The target is HisH, a subunit of imidazole glycerol phosphate synthase, from Scrofimicrobium. Its site consists mainly of a strand and nearby loops, mixing hydrophobic and acidic residues, and the binder is a nanobody.

Target sequence: MEEILQTSRTPTMKVAVFDYGAGNVHSACHAIERAGATAILTHDAGIVAHAEAVLVPGVGAFGYVMDRFKSRGGPELVRMCLTENKPVLGICVGMQIFFEESTEKGVHSGLGILSGIVEELPAHKLPHMGWSHVQSAPESRMFTGIGDERFYFVHSYGRLAQPAVLNLAREDTVLVAEAQYSQAFIAAVESGPLWATQFHPEKSGHAGLKLLKNWLAAAGKENE

Starting nanobody: QVQLVESGGGVVQAGGSLRLSCAASGSTSNIAAMAWYRQAPGNVRRLVAAIEVPSGTTNYEDSVRGRFTISRDNAENTVSLQMNSLKPEDTAIYYCNVLQTRGSGYSYKNSWGQGTQVTVSS

Backbone model:
């Protein structure tokens, strides 16, 4: 009888945290679980394929991150997710690898899913490290209820705000959020199943937690 | 809502020329840029050339700079790509792209044509 009365519980969403050897995966897992989902830490593309959403963390130099990402089948995995309309969230360098290239320590190709080049921020002091506001579209699902909040940034490279960011993989609307550090740069992207942030939601307190809850809510609706 | 119709593709010998054309119709307000992208088999779409609206500022992929020229007819919402000194590596499906801004500029919609095949034989 007690089990029957609890049958209305919403199933806990399973989120794969892709462990390709270049990211703070444990902080990402903890944040996902605090947001109310089950984190599955894996480097296995087959296990990721069965998750309802995928988180792509990344820290370190772009070329190193891309090399690790490729070595675990990351490019193919992300493209499959986009083809299947499976939600993906890239964080920090995990966002940067979605762009066409980076100039960090030489010229390195990214996935080319999002248009533009990741380059050194044109600022006197680097890295950009600290809490900053973002400017986002009013219709943003990512920033629902947190448009006024600050988020934690730590990076020397970014995608500058111009030219506009295109989705090169599919015909979707692109919502961007911008932040300022000497010049405007892309702080976040929402485009269909593909979400990404330059800042660290897992280190951004209650605002970051709300962002992850917004992502999981959007992911749940898209999977239905 | 924007409809894009490409024309001008075909088969040409290396060293030859082609001119691609793309006409935009329908809901064409707030166009911020028009562009040509190309996609070879097994690859992603990559920018070939873009022209910003209203500034007219152009941008080219390094491999086509000096050989290709993008131009726009403002009155007709038509973008063209003059392709000279064509090489076998220019073989691809060429897509017209139109970028429109929504509201304050944090929301972008891009529209794609169906593509036109360009084949450069040696």
């Amino acid at each position: 009888m007690e089990e029957i009365l609890q049958t209305s519980r919403t199933p806990t969403m399973k989120v794969a945290v892709f462990d390709y050897g270049a990211g703070n995966v444990h902080s990402a897992c903890h944040a996902i679980e605090r947001a109310g989902a089950t984190a599955i830490l894996t480097h296995d593309a087959g296990i990721v394929a069965h998750a309802e959403a995928v988180l792509v963390p990344g820290v370190g130099a772009f070329g190193y991150v891309m090399d690790r990402f490729k070595s675990r089948g990351g490019p193919e995995l992300v493209r499959m997710c986009l083809t299947e309309n499976k939600p993906v969230l890239g964080i920090c360098v995990g966002m940067q690898i979605f762009f066409e290239e980076s100039t960090e320590k030489g010229v390195h190709s990214g996935l080319g899913i999002l248009s533009g080049i990741v380059e050194e921020l044109p600022a006197h002091k680097l890295p950009h490290m600290g809490w900053s506001h973002v400017q986002s579209a009013p219709e943003s699902r990512m920033f629902t209820g947190i448009g006024d909040e600050r988020f934690y940034f730590v990076h020397s490279y970014g995608r500058l705000a111009q030219p506009a960011v295109l989705n090169l993989a599919r015909e979707d609307t692109v919502l961007v959020a911008e932040a300022q550090y000497s010049q405007a740069f892309i702080a976040a992207v929402e485009s269909g199943p593909l979400w990404a942030t330059q800042f660290h939601p897992e280190k951004s307190g209650h605002a970051g937690l709300k962002l992850l809850k917004n992502w999981l809510a959007a992911a749940g609706k898209e999977n239905e | 809502q924007v409809q894009l119709v490409e024309s001008g593709g075909g088969v040409v010998q290396a060293g030859g020329s082609l001119r691609l054309s793309c006409a935009a119709s329908g809901s064409t307000s707030n166009i911020a840029a028009m562009a040509w992208y190309r996609q070879a088999p097994g690859n992603v779409r990559r920018l070939v050339a873009a022209i910003e609206v209203p500034s007219g500022t152009t941008n080219y992929e390094d491999s086509v700079r000096g050989r290709f020229t993008i131009s726009r007819d403002n009155a007709e919402n038509t973008v063209s790509l003059q392709m000279n000194s064509l090489k076998p590596e220019d073989t691809a499906i060429y897509y017209c792209n139109v970028l429109q801004t929504r509201g304050s500029g944090y929301s972008y919609k891009n529209s794609w044509g169906q593509g036109t095949q360009v084949t450069v034989s040696s």

Every structure and binding effect here is computed rather than measured. Numbering is sequential along each chain, and swaps are made in the best nanobody so far, the incumbent.

Is there any binding benefit from G105A, S107A and N110Q in CDR3, where Gly105 has no steady contact, Ser107 hydrogen-bonds to target Glu139 and Asn110 rests on target Leu166?

Yes, a predicted benefit, and all three carry forward. Ala105 stays free, and Ala107 only grazes the target. Gln110 keeps Leu166 and adds hydrogen bonds to the backbone of target Glu171 and Asp172. Its longer reach may help, though this mutant cannot separate the swaps.

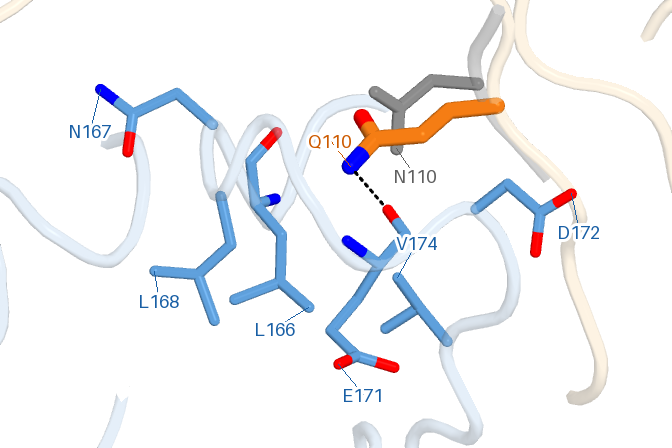
N110Q is shown by target Leu166, Glu171 and Asp172, with the old side chain gray, the new orange and the target blue. Throughout, dashed lines are the polar contacts of just the one model drawn; the text follows the consensus of the predictions, so the two can differ.

Does Y106T raise, lower or preserve binding, given that Tyr106 lies against target Gln135, Ser136, Ala137 and Glu178 and pairs its backbone with Val176?

It lowers predicted binding sharply, and the incumbent stays. No reliable pose emerges. Threonine, short and branched near the backbone, probably cannot cover this patch.

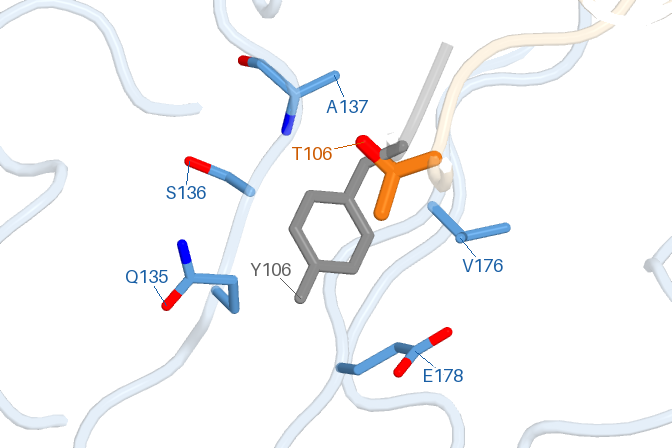
Y106T is shown with target Gln135, Ser136, Ala137, Val176 and Glu178.

How does a mutant with E52F, S104L and Y106E stack up, when Glu52 touches target Pro163, Ser104 touches target Pro138 and Tyr106 covers the same patch?

Far behind the incumbent in the prediction, so it is dropped. Its placement is too uncertain to give contacts. A negative charge near target Glu178 is one suspect, but any of the swaps could contribute.

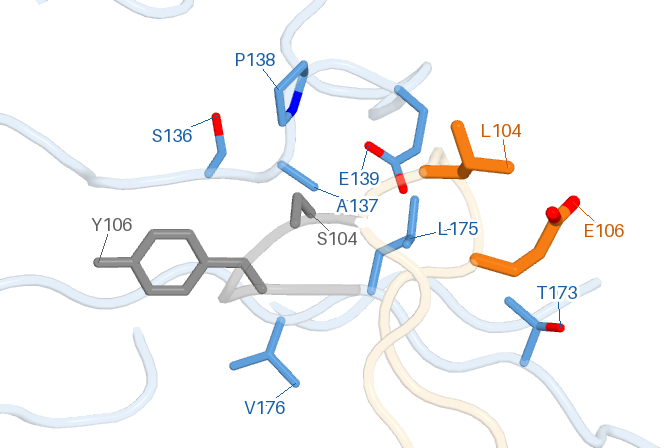
Y106E and S104L are overlaid on the incumbent's pose near target Ala137, Pro138 and Val176.

How does the R102L mutant bind, replacing an arginine that only brushes target Glu139?

It is predicted to bind more tightly and becomes the incumbent. Leu102 just grazes target Thr173, while binder Tyr106 regains packing against target Val176. Such small changes do not clearly explain the gain.

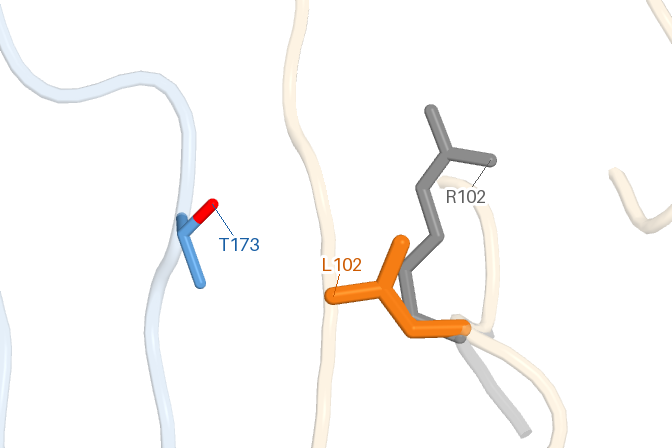
R102L is shown beside target Thr173.

Does binding rise after N97V and Y106L, where Asn97 has no steady partner and Tyr106 spans target Gln135 to Ala137, Val176 and Glu178?

Yes, predicted binding rises, and both swaps are kept. Leu106 retains all of tyrosine's contacts, while Val97 newly meets target Leu166. That added hydrophobic contact is the likelier cause.

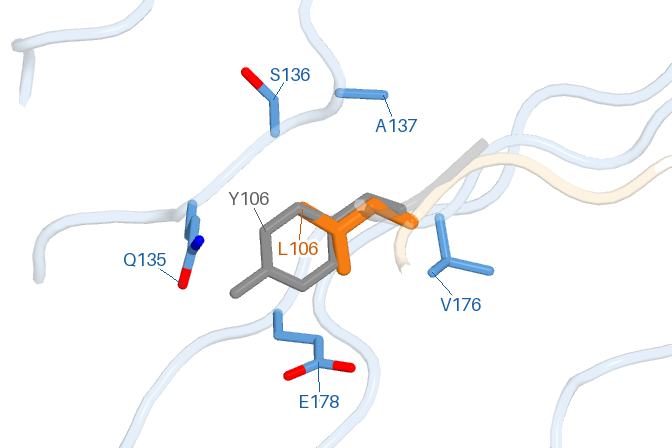
Y106L is shown against target Gln135, Ser136, Ala137, Val176 and Glu178.

Is anything gained from L99Y and L102P, with Leu99 resting on target Leu166 and Leu102 skimming target Glu139 and Thr173?

Nothing. The pair is a predicted liability and is discarded. Tyr99 adds target Ala164, but Pro102 has no steady contact and binder Gln110 loses Leu166. The ring may crowd its neighbor, or proline may distort the loop.

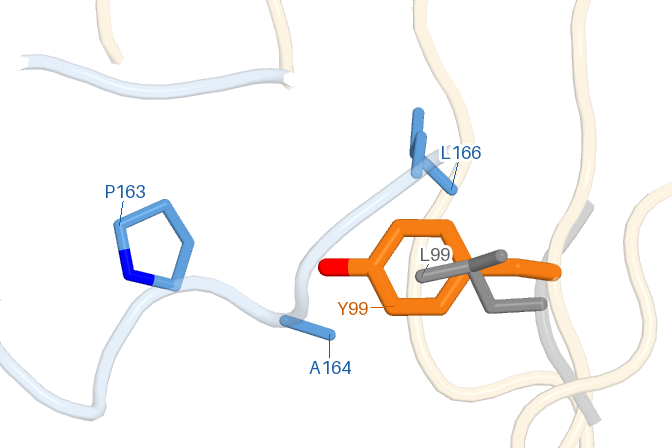
L99Y is shown near target Pro163, Ala164 and Leu166.

Tyr108 touches target Ala164 and pairs with Val174, while Gln110 lies on target Leu166 and Asn167 and hydrogen-bonds to the backbone of Asn167, Rest of the loop included at Arg170 and Asp172. Do Y108F and Q110N raise, lower or preserve binding?

They lower it in the model, and neither is kept. Phe108 holds the same contacts, but Asn110 loses the bonds to Arg170 and Asp172. The shorter amide probably cannot span this target loop, though tyrosine's missing hydroxyl may also matter.

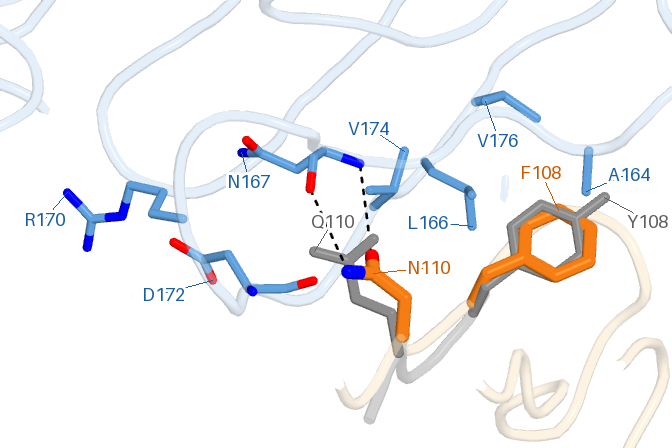
Q110N and Y108F are shown with target Ala164, Asn167, Arg170, Asp172 and Val174.

Where does a mutant with L106E and Y108R stand, replacing the leucine on the target's Gln135 patch and the tyrosine on its Ala164?

Far behind on predicted binding, leaving the incumbent in place. Both backbone pairings survive and Arg108 still touches Ala164, but Glu106 loses target Gln135 and Glu178. Repulsion from Glu178 and the cost of partly burying charges are plausible reasons.

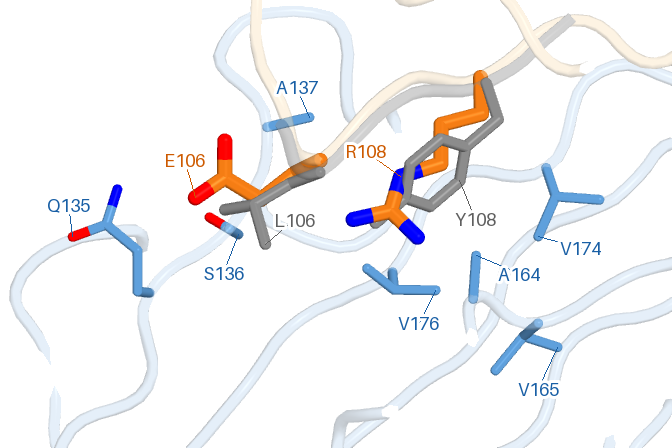
L106E and Y108R are shown among target Gln135, Ala137, Ala164, Val174 and Val176.

How does the nanobody bind with L106Y alone, returning tyrosine where leucine covers target Gln135 to Ala137, Val176 and Glu178?

It is expected to bind about as the incumbent does, so leucine stays. Tyrosine makes the same contacts, suggesting that either side chain fills the patch. This points to N97V as the source of the earlier paired gain.

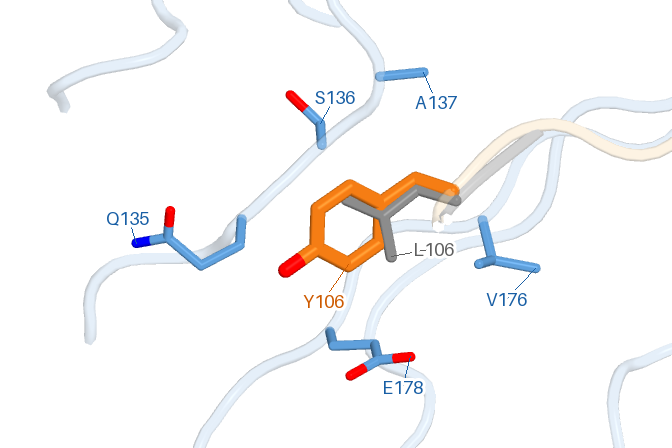
L106Y is shown with target Gln135, Ser136, Ala137, Val176 and Glu178.

Does binding rise after Q110K, which replaces the amide bonded to the target backbone at Asn167, Arg170 and Asp172?

No, computed binding falls steeply, and glutamine remains. Lys110 forms a salt bridge with Asp172, yet the Arg170 bond disappears and binder Trp112 loses its hold on target Glu171. A charge pair apparently cannot make up for the disturbed network.

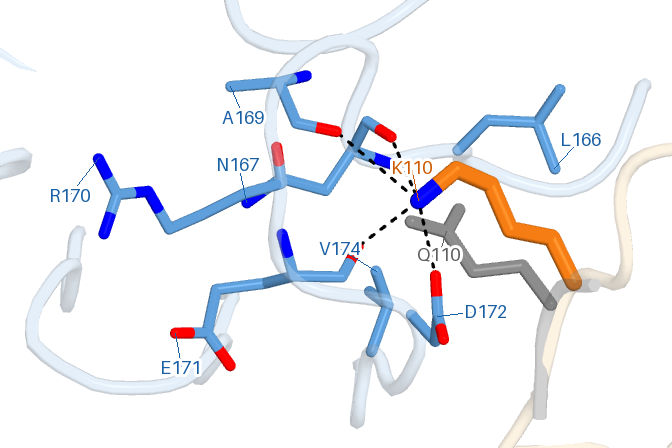
Q110K is shown by target Asn167, Arg170, Glu171 and Asp172.

Is there any benefit from L102F, S104G and L106V, where Leu102 and Ser104 only skim the target around Glu139 and Leu106 covers its Gln135 patch?

None. Together they are a predicted liability and are dropped. Phe102 settles against target Thr173, Gly104 has no steady contact, and Val106 loses Gln135. Valine may be too short, as threonine seems to be, though its effect is not isolated.

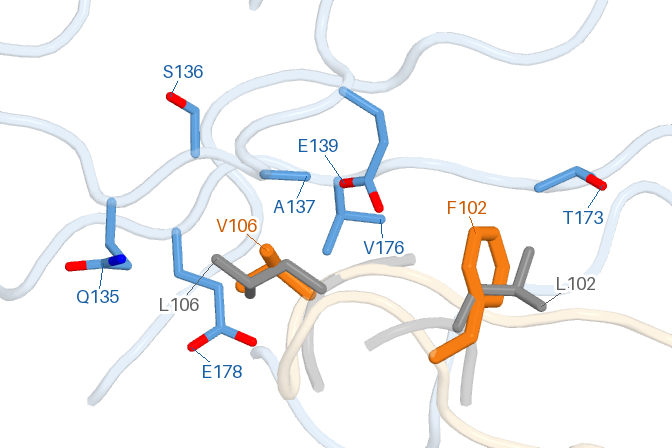
L106V and L102F are shown near target Gln135, Ala137, Thr173 and Val176.

Does Q110I raise, lower or preserve binding, given glutamine's packing against target Leu166 and Asn167 and its hydrogen bonds along that loop?

It lowers predicted binding greatly, and the incumbent holds. Ile110 leans on target Val174 and bonds to Asp172 through its backbone, while binder Tyr37 and Trp112 lose target Leu168. Isoleucine's side chain cannot form hydrogen bonds, which likely loosens the grip on the loop.

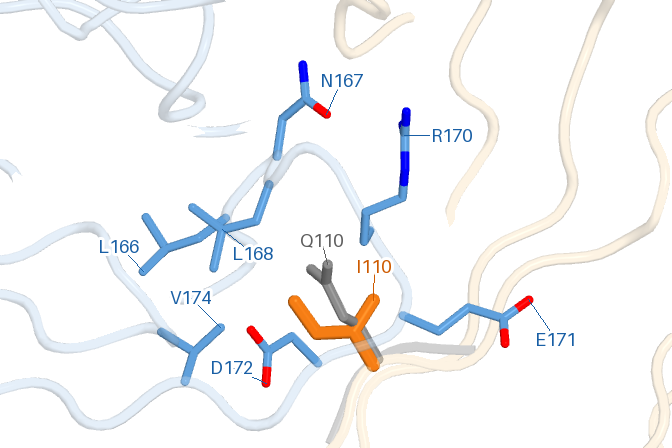
Q110I is shown with target Leu166, Asn167, Leu168, Asp172 and Val174.

How does a mutant with L106Y and A107S compare, when Leu106 covers the target's Gln135 patch and Ala107 grazes target Ala137, Glu139, Val174 and Leu175?

Roughly level on predicted binding, so the incumbent is unchanged. Tyr106 matches leucine's contacts, and Ser107 restores the hydrogen bond to Glu139. Since L106Y alone is also level, that bond seems to add little, perhaps because water competes for it.

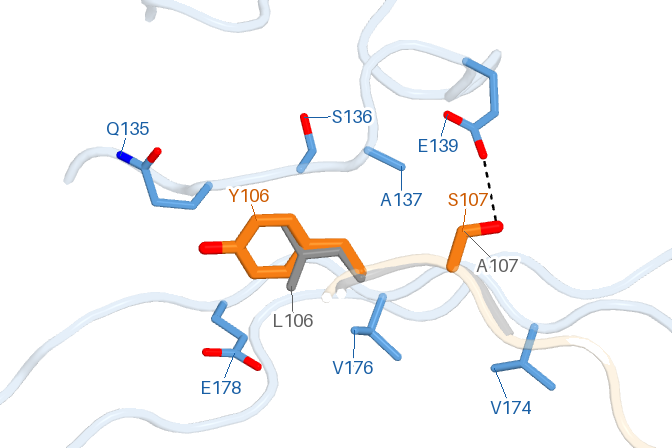
L106Y and A107S are shown beside target Gln135, Ala137, Glu139 and Val176.

How does a mutant with E52I and Y108G bind, where Glu52 brushes target Gln162 and Tyr108 rests on target Ala164 while pairing with Val174?

It is modelled to bind more weakly than the incumbent and is set aside. Ile52 has no steady partner, and Gly108 keeps the backbone bond but loses Ala164. Lost packing and a floppier backbone could explain this, though E52I may share the blame.

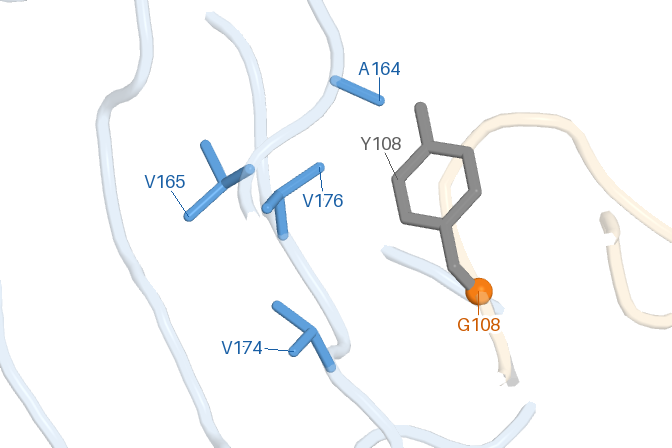
Y108G is shown near target Ala164, Val165, Val174 and Val176.

Does binding rise after L99F, which changes a leucine lying against target Leu166?

No, it is predicted to fall, and leucine stays. Phe99 keeps Leu166 and adds target Ala164, but binder Gln110 loses Leu166, just as with Tyr99. An aromatic ring here seems to gain contact at its neighbor's expense.

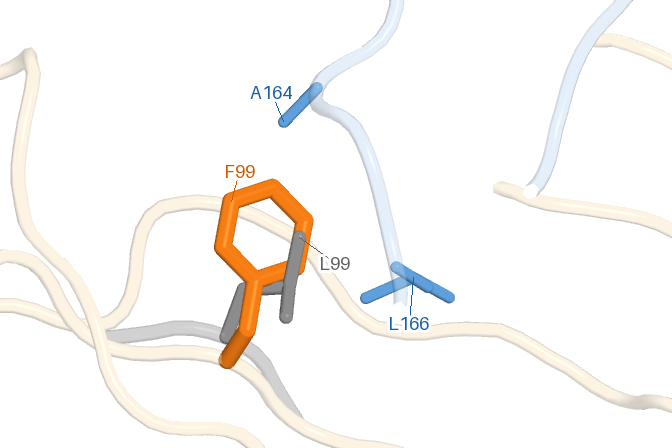
L99F is shown with target Ala164 and Leu166.

Which design comes out best?

The one carrying N97V, R102L, G105A, Y106L, S107A and N110Q. Its predicted binding is far better than the starting nanobody's, with moderate confidence in the modelled interface.

Final sequence: QVQLVESGGGVVQAGGSLRLSCAASGSTSNIAAMAWYRQAPGNVRRLVAAIEVPSGTTNYEDSVRGRFTISRDNAENTVSLQMNSLKPEDTAIYYCVVLQTLGSALAYKQSWGQGTQVTVSS

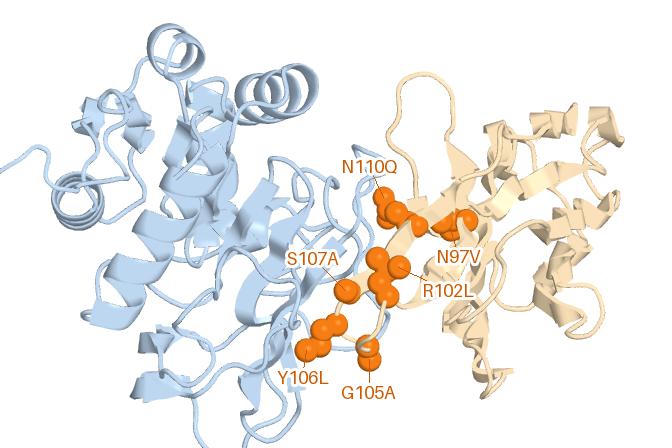
The whole final complex shows the target pale blue, the binder pale orange and the changed side chains as orange spheres.

What does this target want from a binder?

The predictions favor a CDR3 whose backbone pairs with target Val176 and Val174 through binder positions 106 and 108. They favor leucine or tyrosine at 106, a retained tyrosine at 108, and glutamine at 110 to bond with the target loop's backbone. Binder Val97 and Leu99 supply compact hydrophobic cover for target Leu166, while framework Tyr37 and Trp112 meet target Leu168. Leucine is preferred to arginine at binder position 102, and either alanine or serine serves at 107.

They disfavor threonine at 106, lysine or isoleucine at 110, and aromatic rings at 99. Less certainly, because the swaps come in combinations, they also argue against glutamate or valine at 106, arginine or glycine at 108, and asparagine at 110.